# Side-chain changes in an antibody Fv against a DUF2190 family protein

Target, a DUF2190 family protein: MIRTGNEKLDSRTLLLPVASGESITEATMVAIGADGYAVPATAAAGLIVAGVAMEPADNSGGEAGDMQVLVRRGAFVFDNSATVANAVKKTDILKTCYIEDSVTVSMSSTGSSPAGTVLAVDDDGVTVEFNQPTMPATNN

Starting Fv: VH: QVQLVQSGAEVKKPGASVKVSCKASGYTFTKYKMHWVRQAPGQGLEWMGRIKRKDDSTKYAPRLQDRVTMTRDTSTSTVYMELSSLRSEDTAVYYCARGTPNGITYWGQGTTVTVSS VL: DVVMTQSPLSLPVTLGQPASISCKSSQSLDEDVGGSYLNWFQQRPGQSPRRLIYWFFKQASGVPDRFSGSGSGTDFTLKISRVEAEDVGVYYCMQKYRGRVTFGQGTRLEIK

Folding the sequences together gives this model.
């Protein structure tokens, strides 16, 4: 809640090095790739979702780790998939949803990575939780 | 640099409609929702509604839902707010503002709409 | 809807002194389960509002360190450690919950 002045001591906040050539937009989903660097979340296998970018981080002209991104864990609202077959439904609460893009989630795991745990579904979108190092509904 | 540039001031008669535009630049237009907020003279901020980034679905404040329509044109990166059946109490400065999952970030310069009988 | 109640509504302050603005919500703002967040905005005379604090306590870019946010649950505070002449204006708390936004009534800060 109240931060100290020296570092990110809040357990929900991560400071992650950004991959070479990547640009991360505020309030979008951030993932960690196989090399351990932060990237914008995409529908790709092998990503670990870290949370939501609290501020932009533009490493488009840098080497890996030249920029860092401040990432917030917690629960956030994302767009639901516009593809009806893949849309997250209220019957999916407490199930794992998957990355569609850096602002969108779906129930399709095909060619993608887990985003987080579904907490709510309404006309504003899907509330997704990133609080756990492993999701309760998965066999990590 | 993020900018939201709104259309100019409007003077209207009661019963008319007004359509205010908000042109966005400096960011990927389709990644963010757009909100509209108004402020009557000497009063606080009143949320009017928002339009979603992936489709044109909208959510409006209950007080206004029968009179407000929000639309967008992704080809020009422009959002519109139309308020119909204007009354004198609709006299206000109307703001567009970019939304995020956690709130509202950048605001337009405001558009003054004056409704006088 | 979530009602946001600010106090005081008028806050005269001597230059260089601290100021404190309270915001109370009608329901708990809990980012873990509700997806709701507290924000603070400053509106200087004749200007559009600008973001000061978001995600409860994070300073927006270009906001001086003298501004800080604190609180939890239903009770939140914006503090200005040393008021400067440029801080004159109206301050609003704001929350978003399930796509709906509500603002506090505003606190007018003036120099005495």
């Amino acid at each position: 809640m109240i931060r100290t002045g020296n570092e990110k001591l809040d357990s929900r906040t991560l400071l992650l090095p950004v991959a070479s050539g990547e640009s991360i937009t505020e309030a979008t989903m951030v993932a960690i790739g196989a090399d351990g660097y932060a990237v914008p979340a995409t529908a790709a296998a092998g990503l670990i979702v870290a949370g939501v970018a609290m501020e932009p981080a533009d490493n488009s002209g840098g080497e890996a780790g030249d920029m860092q991104v401040l990432v917030r864990r917690g629960a956030f609202v994302f767009d639901n998939s516009a593809t009806v077959a893949n849309a997250v439904k209220k019957t999916d609460i407490l199930k794992t949803c998957y990355i569609e893009d850096s602002v969108t989630v779906s129930m399709s795991s095909t060619g993608s990575s887990p985003a987080g745990t579904v907490l709510a579904v309404d006309d504003d979108g899907v509330t997704v939780e990133f609080n756990q190092p492993t999701m309760p509904a998965t066999n990590n | 640099q993020v900018q939201l540039v709104q259309s100019g001031a409007e003077v209207k008669k009661p019963g008319a409609s007004v359509k205010v535009s908000c042109k966005a630049s400096g960011y990927t237009f389709t990644k963010y929702k757009m909100h509209w907020v108004r402020q009557a003279p000497g009063q606080g901020l009143e949320w009017m509604g928002r339009i979603k980034r992936k489709d044109d679905s909208t959510k409006y404040a209950p007080r206004l839902q029968d009179r407000v329509t929000m639309t967008r044109d992704t080809s020009t990166s422009t959002v519109y707010m139309e308020l119909s059946s204007l009354r004198s109490e609709d006299t206000a400065v109307y703001y567009c503002a970019r939304g995020t999952p956690n709130g509202i970030t950048y605001w337009g310069q405001g558009t003054t709409v004056t409704v006088s009988s | 809807d979530v009602v946001m109640t600010q106090s005081p509504l008028s806050l005269p302050v001597t230059l260089g002194q601290p100021a404190s603005i309270s915001c109370k919500s009608s329901q708990s703002l809990d980012e873990d389960v509700g997806g709701s967040y507290l924000n603070w905005f400053q509106q200087r005379p004749g200007q559009s509002p600008r973001r000061l604090i978001y995600w409860f306590f994070k300073q927006a870019s270009g906001v001086p360190d003298r501004f800080s946010g604190s609180g939890s649950g239903t009770d939140f505070t914006l503090k200005i450690s040393r008021v400067e002449a440029e801080d004159v204006g109206v301050y609003y708390c704001m929350q978003k919950y399930r796509g709906r936004v509500t603002f506090g009534q505003g606190t007018r800060l003036e120099i005495k």

The binding effects and structures described here come from computational prediction, not from measurement. Numbering is sequential along each chain, and binder residues are labelled heavy or light.

The site spans strands and loops of the target. The heavy chain faces an acidic stretch that includes target Asp79, Asp101, Asp123 and Asp124. The light chain meets nonpolar target Val52, Met54 and Phe76, along with charged residues such as Arg12, Arg72 and Glu55. Each trial modifies the template, the best design so far, and is compared with it.

## Light CDR1 and heavy CDR3

The first trial is light D32T, which is predicted to hurt binding. Light Asp32 forms a salt bridge with target Arg12, whereas the neutral threonine finds no lasting partner. New contacts from light Phe56 and Phe57 to target Leu9 apparently do not make up for the lost charge pair. The template is kept.

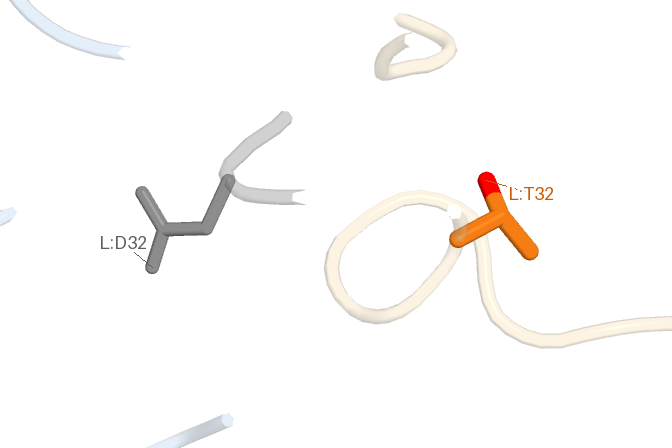
Light D32T, with the old binder laid onto the new pose, the old side chain gray and the new one orange; target residues, blue in close-ups, are too distant to be drawn here. The close-ups each come from a single predicted structure, whose polar contacts are dashed; the discussion ignores those that don't recur across predictions.

With heavy P101K, light E31P and light V33D present, the predicted hold on the target stays about the same. Heavy Pro101 rests against target Ala27, while the longer lysine reaches target Val52, Phe76 and Phe78. Light Pro31, lacking both a charge and a backbone NH, gives up the glutamate's salt bridges to target Arg12 and Arg72 and its backbone hydrogen bond to Ala75. Light position 33 remains marginal. Gains and losses may cancel, and none of the changes is carried forward.

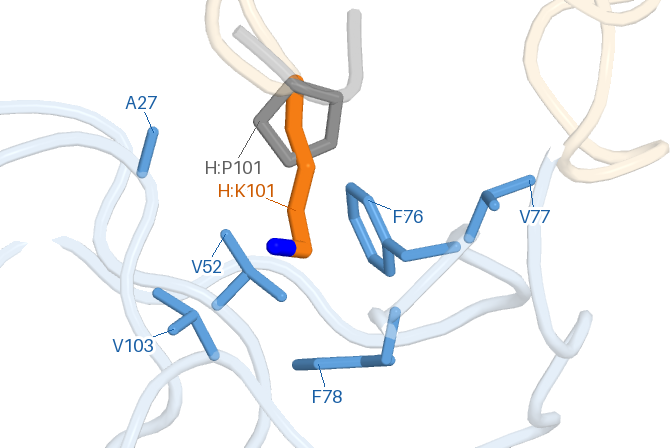
Heavy P101K with target Ala27, Val52, Phe76 and Phe78.

## Light CDR2 and the basic residues of the heavy chain

The binder with heavy K31D, heavy R50L and light K58Y is predicted to underperform the template. Before the changes, heavy Lys31 grazes the target and heavy Arg50 pairs with target Asp124. Light Lys58 lies along target Met54 and Leu70 and pairs with Glu55. Removing positive charge plausibly suits this acidic surface poorly, but the variant cannot be placed reliably and no single change can be blamed. It is set aside.

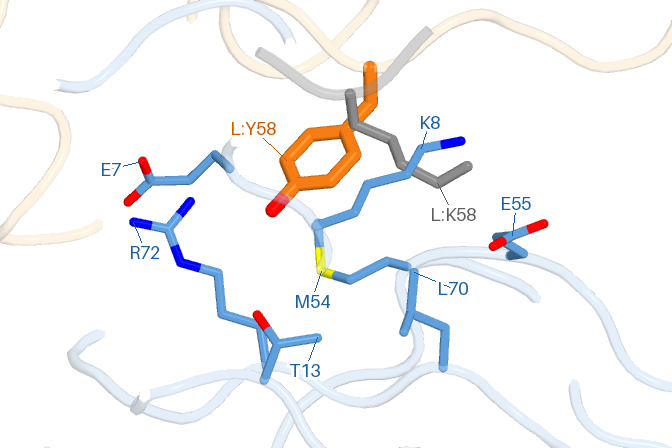
Light K58Y with target residues including Met54, Glu55, Leu70 and Arg72.

Consider light K58F alone. It is predicted to hurt binding severely, so the template stands. The pose is again too uncertain to assign new contacts. Lysine offers a flexible hydrocarbon stem to target Met54 and Leu70 and a charged tip to Glu55, a combination that neither phenylalanine nor tyrosine can supply. This may be why both designs with a ring here fare worse.

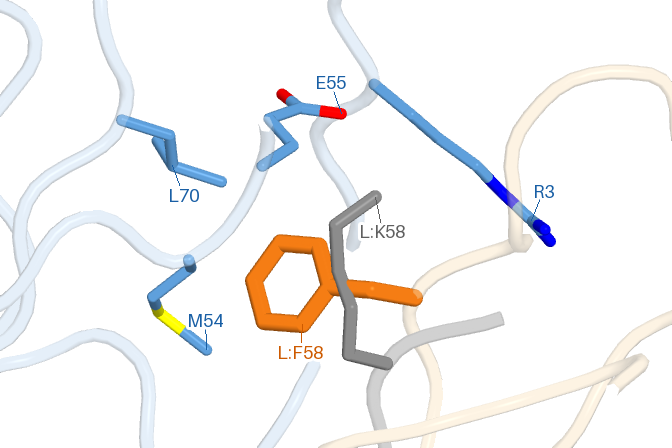
Light K58F with target Arg3, Met54, Glu55 and Leu70.

Provided heavy K33H is present, the binder's hold is expected to tighten greatly, and this design becomes the template. Heavy Lys33 makes a salt bridge and a backbone hydrogen bond with target Asp124, while histidine only brushes target Asp79. Heavy Lys52 takes over the bond to the Asp124 backbone, and heavy Pro101 shifts from target Ala27 to Val77. These contacts do not explain so large a gain. One possibility is relief of charge crowding near heavy Arg50 and Lys52.

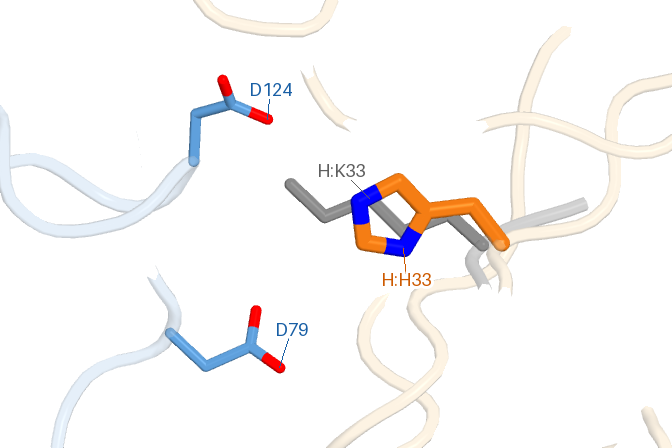
Heavy K33H with target Asp79 and Asp124.

## The light-chain tyrosines

The binder with light Y37E falls short of the template in predicted binding and is dropped. Light Tyr37 only skims target Ala75 and Phe76, and glutamate makes no persistent contact. Light Glu31 also loses its salt bridge to target Arg12, suggesting that the tyrosine helps position the loop.

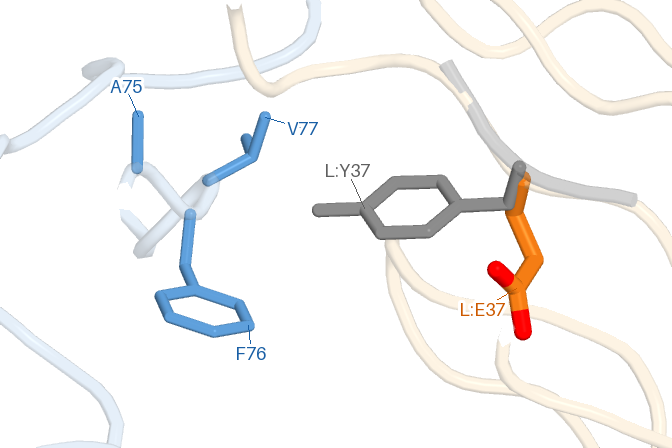
Light Y37E with target Ala75, Phe76 and Val77.

Next is light Y54G, a framework change that is predicted to weaken binding. The tyrosine lies against target Glu26 and hydrogen-bonds to the backbone of target Met54. Glycine, with no side chain, does neither. Light Trp55 and Phe56 pick up contacts, but light Asp32 loses its pairing with target Arg12. The rearrangement apparently cannot replace the ring and hydroxyl, and the tyrosine stays.

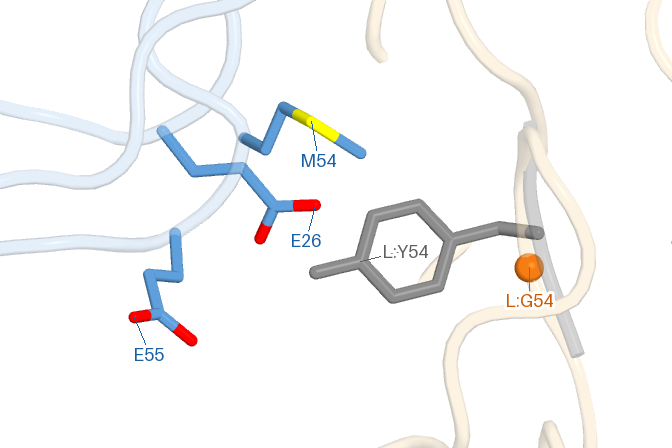
Light Y54G with target Glu26, Met54 and Glu55.

## Around target Asp79 and the light-chain aromatics

With heavy Y32T, heavy R53Y and light F57V together, the modelled hold loosens sharply. In the template, heavy Arg53 pairs with target Asp79 and lies against Val103, light Phe57 meets target Glu7 and Arg72, and heavy Tyr32 grazes target Thr25 and Glu26. None of the replacements keeps a stable contact. This trial cannot apportion the loss, and the changes are discarded.

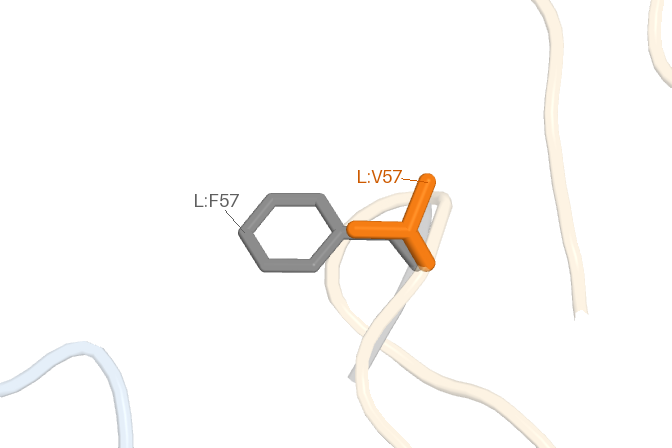
Light F57V, with the old binder laid onto the new pose and no target residue near enough to be drawn.

The binder with heavy R53Y alone is predicted to fall far below the template and is not kept. Tyrosine still touches target Asp79 and Val103, but a neutral hydrogen bond replaces the salt bridge. Heavy Lys52 now pairs with target Asp79 and releases the Asp124 backbone, while heavy Lys54 loses its pairing with target Asp101. The arginine's charge therefore seems important to the arrangement of the whole loop.

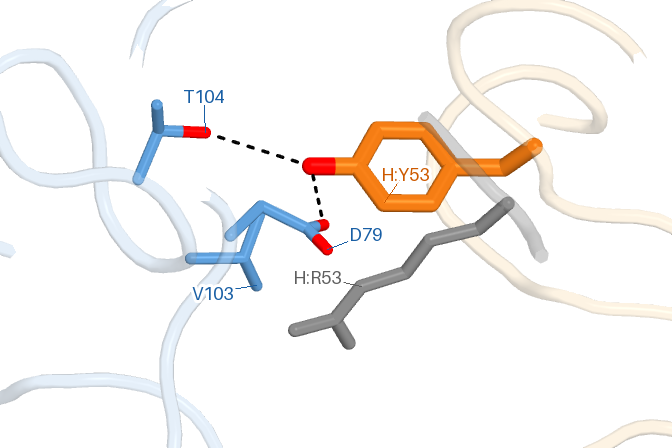
Heavy R53Y with target Asp79, Val103 and Thr104.

Consider light Y37I. It is predicted to hurt binding, leaving the template unchanged. Isoleucine loses the tyrosine's faint contact with target Ala75 and Phe76, and light Glu31 again parts from target Arg12. Since acidic and nonpolar replacements share this effect, the shape of the tyrosine probably matters more than hydrophobicity alone.

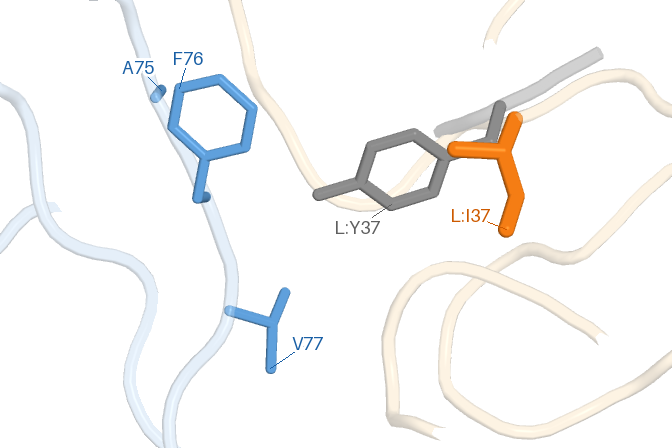
Light Y37I with target Ala75, Phe76 and Val77.

Provided heavy H33Y is present, the predicted hold tightens, and the change enters the template. Like histidine, tyrosine sits at the edge of target Asp79, and it also grazes Asp124. Heavy Lys52 gains a salt bridge to target Asp79, while heavy Arg53 fits less closely against that residue. The direct contacts explain little, but both results at heavy position 33 are consistent with a preference for an aromatic ring over lysine.

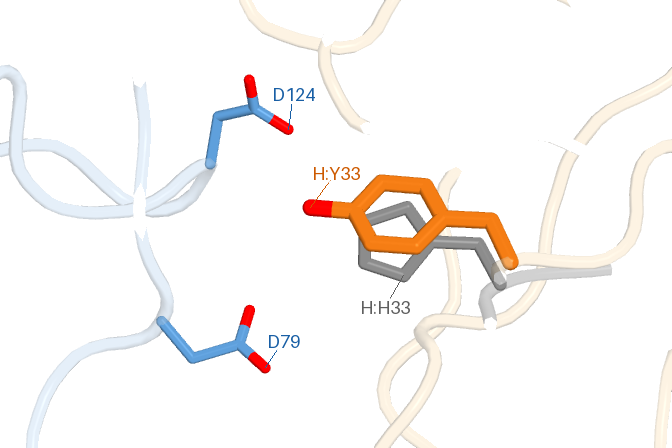
Heavy H33Y with target Asp79 and Asp124.

## Heavy CDR3

The binder with heavy T100N, P101M and N102F is predicted to outbind the template and replaces it. Heavy Asn100 keeps the threonine's contact with target Ala27 and adds a hydrogen bond to Glu26. Heavy Met101 exchanges the proline's contact with target Val77 for Val52, Phe76 and Phe78. Where asparagine only skimmed target Phe76, heavy Phe102 covers target Glu26, Ala27, Val52 and Met54. Burial of this largely nonpolar patch is a likely source of the gain, although no single change can be credited.

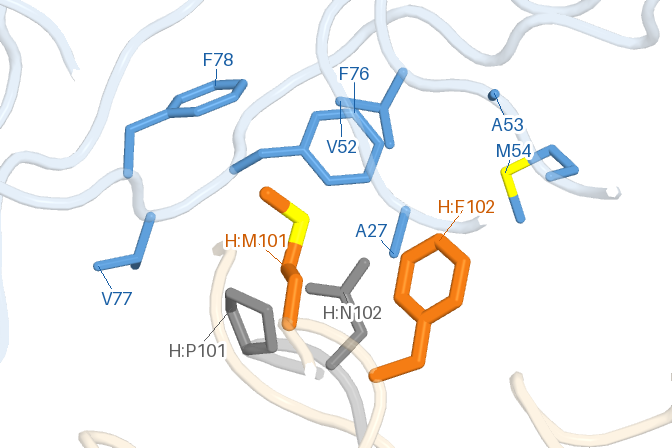
Heavy N102F and P101M with target Ala27, Val52, Met54, Phe76 and Phe78.

## The rim of the interface

Next is heavy D55S, which leaves predicted binding about the same. The aspartate is barely within reach of target Ala82, and serine has no regular partner. Heavy Lys54 loses its contact with target Asp79 at no evident cost. The position appears to contribute little, and the template is kept.

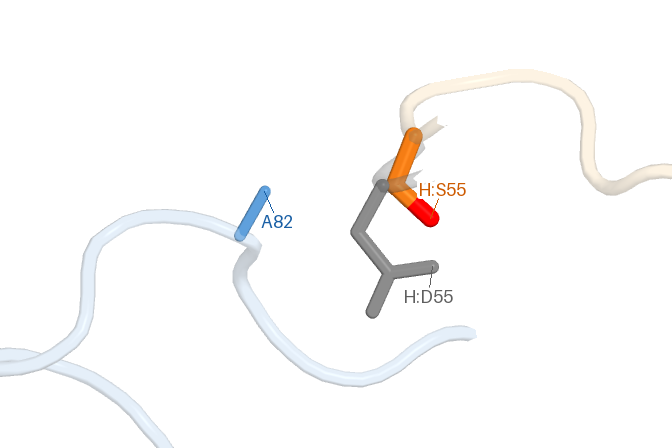
Heavy D55S with target Ala82.

With light F57H present, the binder's hold is expected to stay level, and the change is not adopted. Phenylalanine rests against target Glu7, which histidine only brushes. Elsewhere, light Glu31 loses its salt bridge to target Arg12, while heavy Lys31 bonds to target Ser102 and light Trp55 reaches target Phe76. These shifts may offset one another.

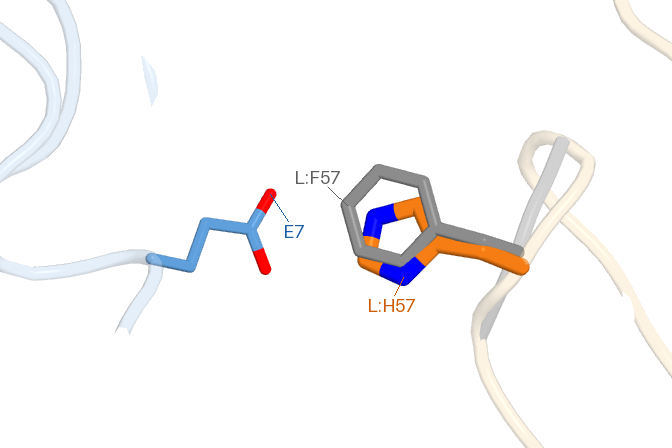
Light F57H with target Glu7.

The binder with light R98K roughly matches the template in predicted binding. Arginine makes a salt bridge with target Asp122 and a hydrogen bond with Thr127, whereas lysine lies loosely near target Asp122 and Asp124. A positive charge near these acids may be sufficient. The template retains arginine.

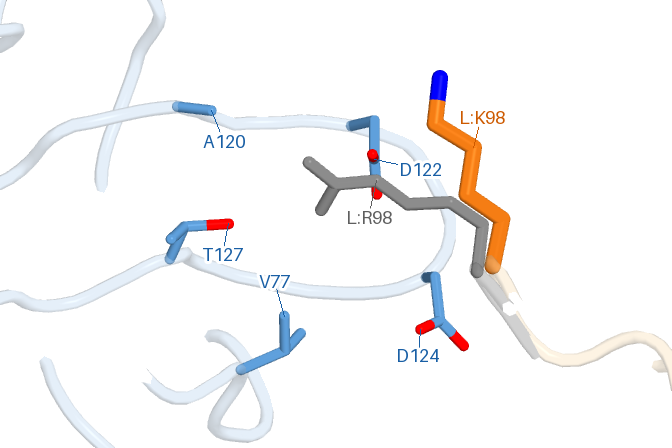
Light R98K with target Asp122, Asp124 and Thr127.

## The whole interface

The best design carries heavy K33Y (by way of histidine), T100N, P101M and N102F, with the light chain unchanged. It is predicted to bind far better than the starting Fv, and its interface is modelled with confidence.

Final Fv: VH: QVQLVQSGAEVKKPGASVKVSCKASGYTFTKYYMHWVRQAPGQGLEWMGRIKRKDDSTKYAPRLQDRVTMTRDTSTSTVYMELSSLRSEDTAVYYCARGNMFGITYWGQGTTVTVSS VL: DVVMTQSPLSLPVTLGQPASISCKSSQSLDEDVGGSYLNWFQQRPGQSPRRLIYWFFKQASGVPDRFSGSGSGTDFTLKISRVEAEDVGVYYCMQKYRGRVTFGQGTRLEIK

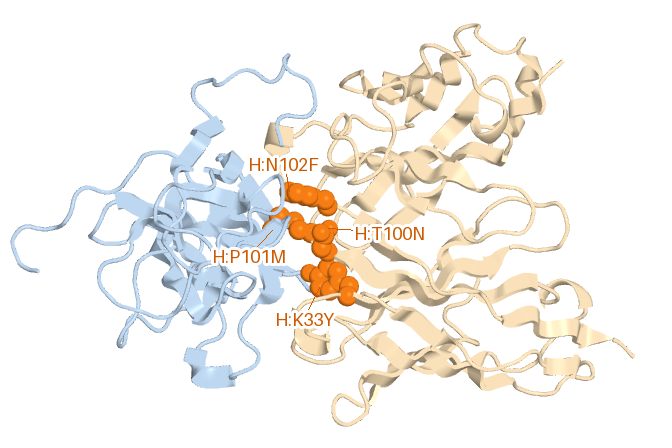
The final complex, with the target pale blue, the binder pale orange and the side chains that differ from the start as orange spheres.

The predictions favor a binder that covers the target's nonpolar patch and matches the charges on either side. In heavy CDR3, they favor Asn100, Met101 and Phe102 as a set, with a hydrogen bond to target Glu26 and large nonpolar side chains over target Val52, Met54, Phe76 and Phe78. Toward the acidic stretch, they favor an aromatic residue at heavy position 33, preferably tyrosine, and heavy Arg53 against target Asp79. Heavy Arg50, Lys52, Lys54 and Lys59 supply further positive charge there.

On the light chain, the predictions favor acidic Asp32, alongside Glu31, facing the target's arginines, tyrosines at positions 37 and 54, and Lys58 near target Glu55. Heavy position 55 and light positions 57 and 98 tolerate the modest changes tried. The changes to avoid are an aromatic ring in place of heavy Arg53 or light Lys58, loss of the charge on light Asp32, and removal of light Tyr37 or Tyr54, even where the direct contact looks slight.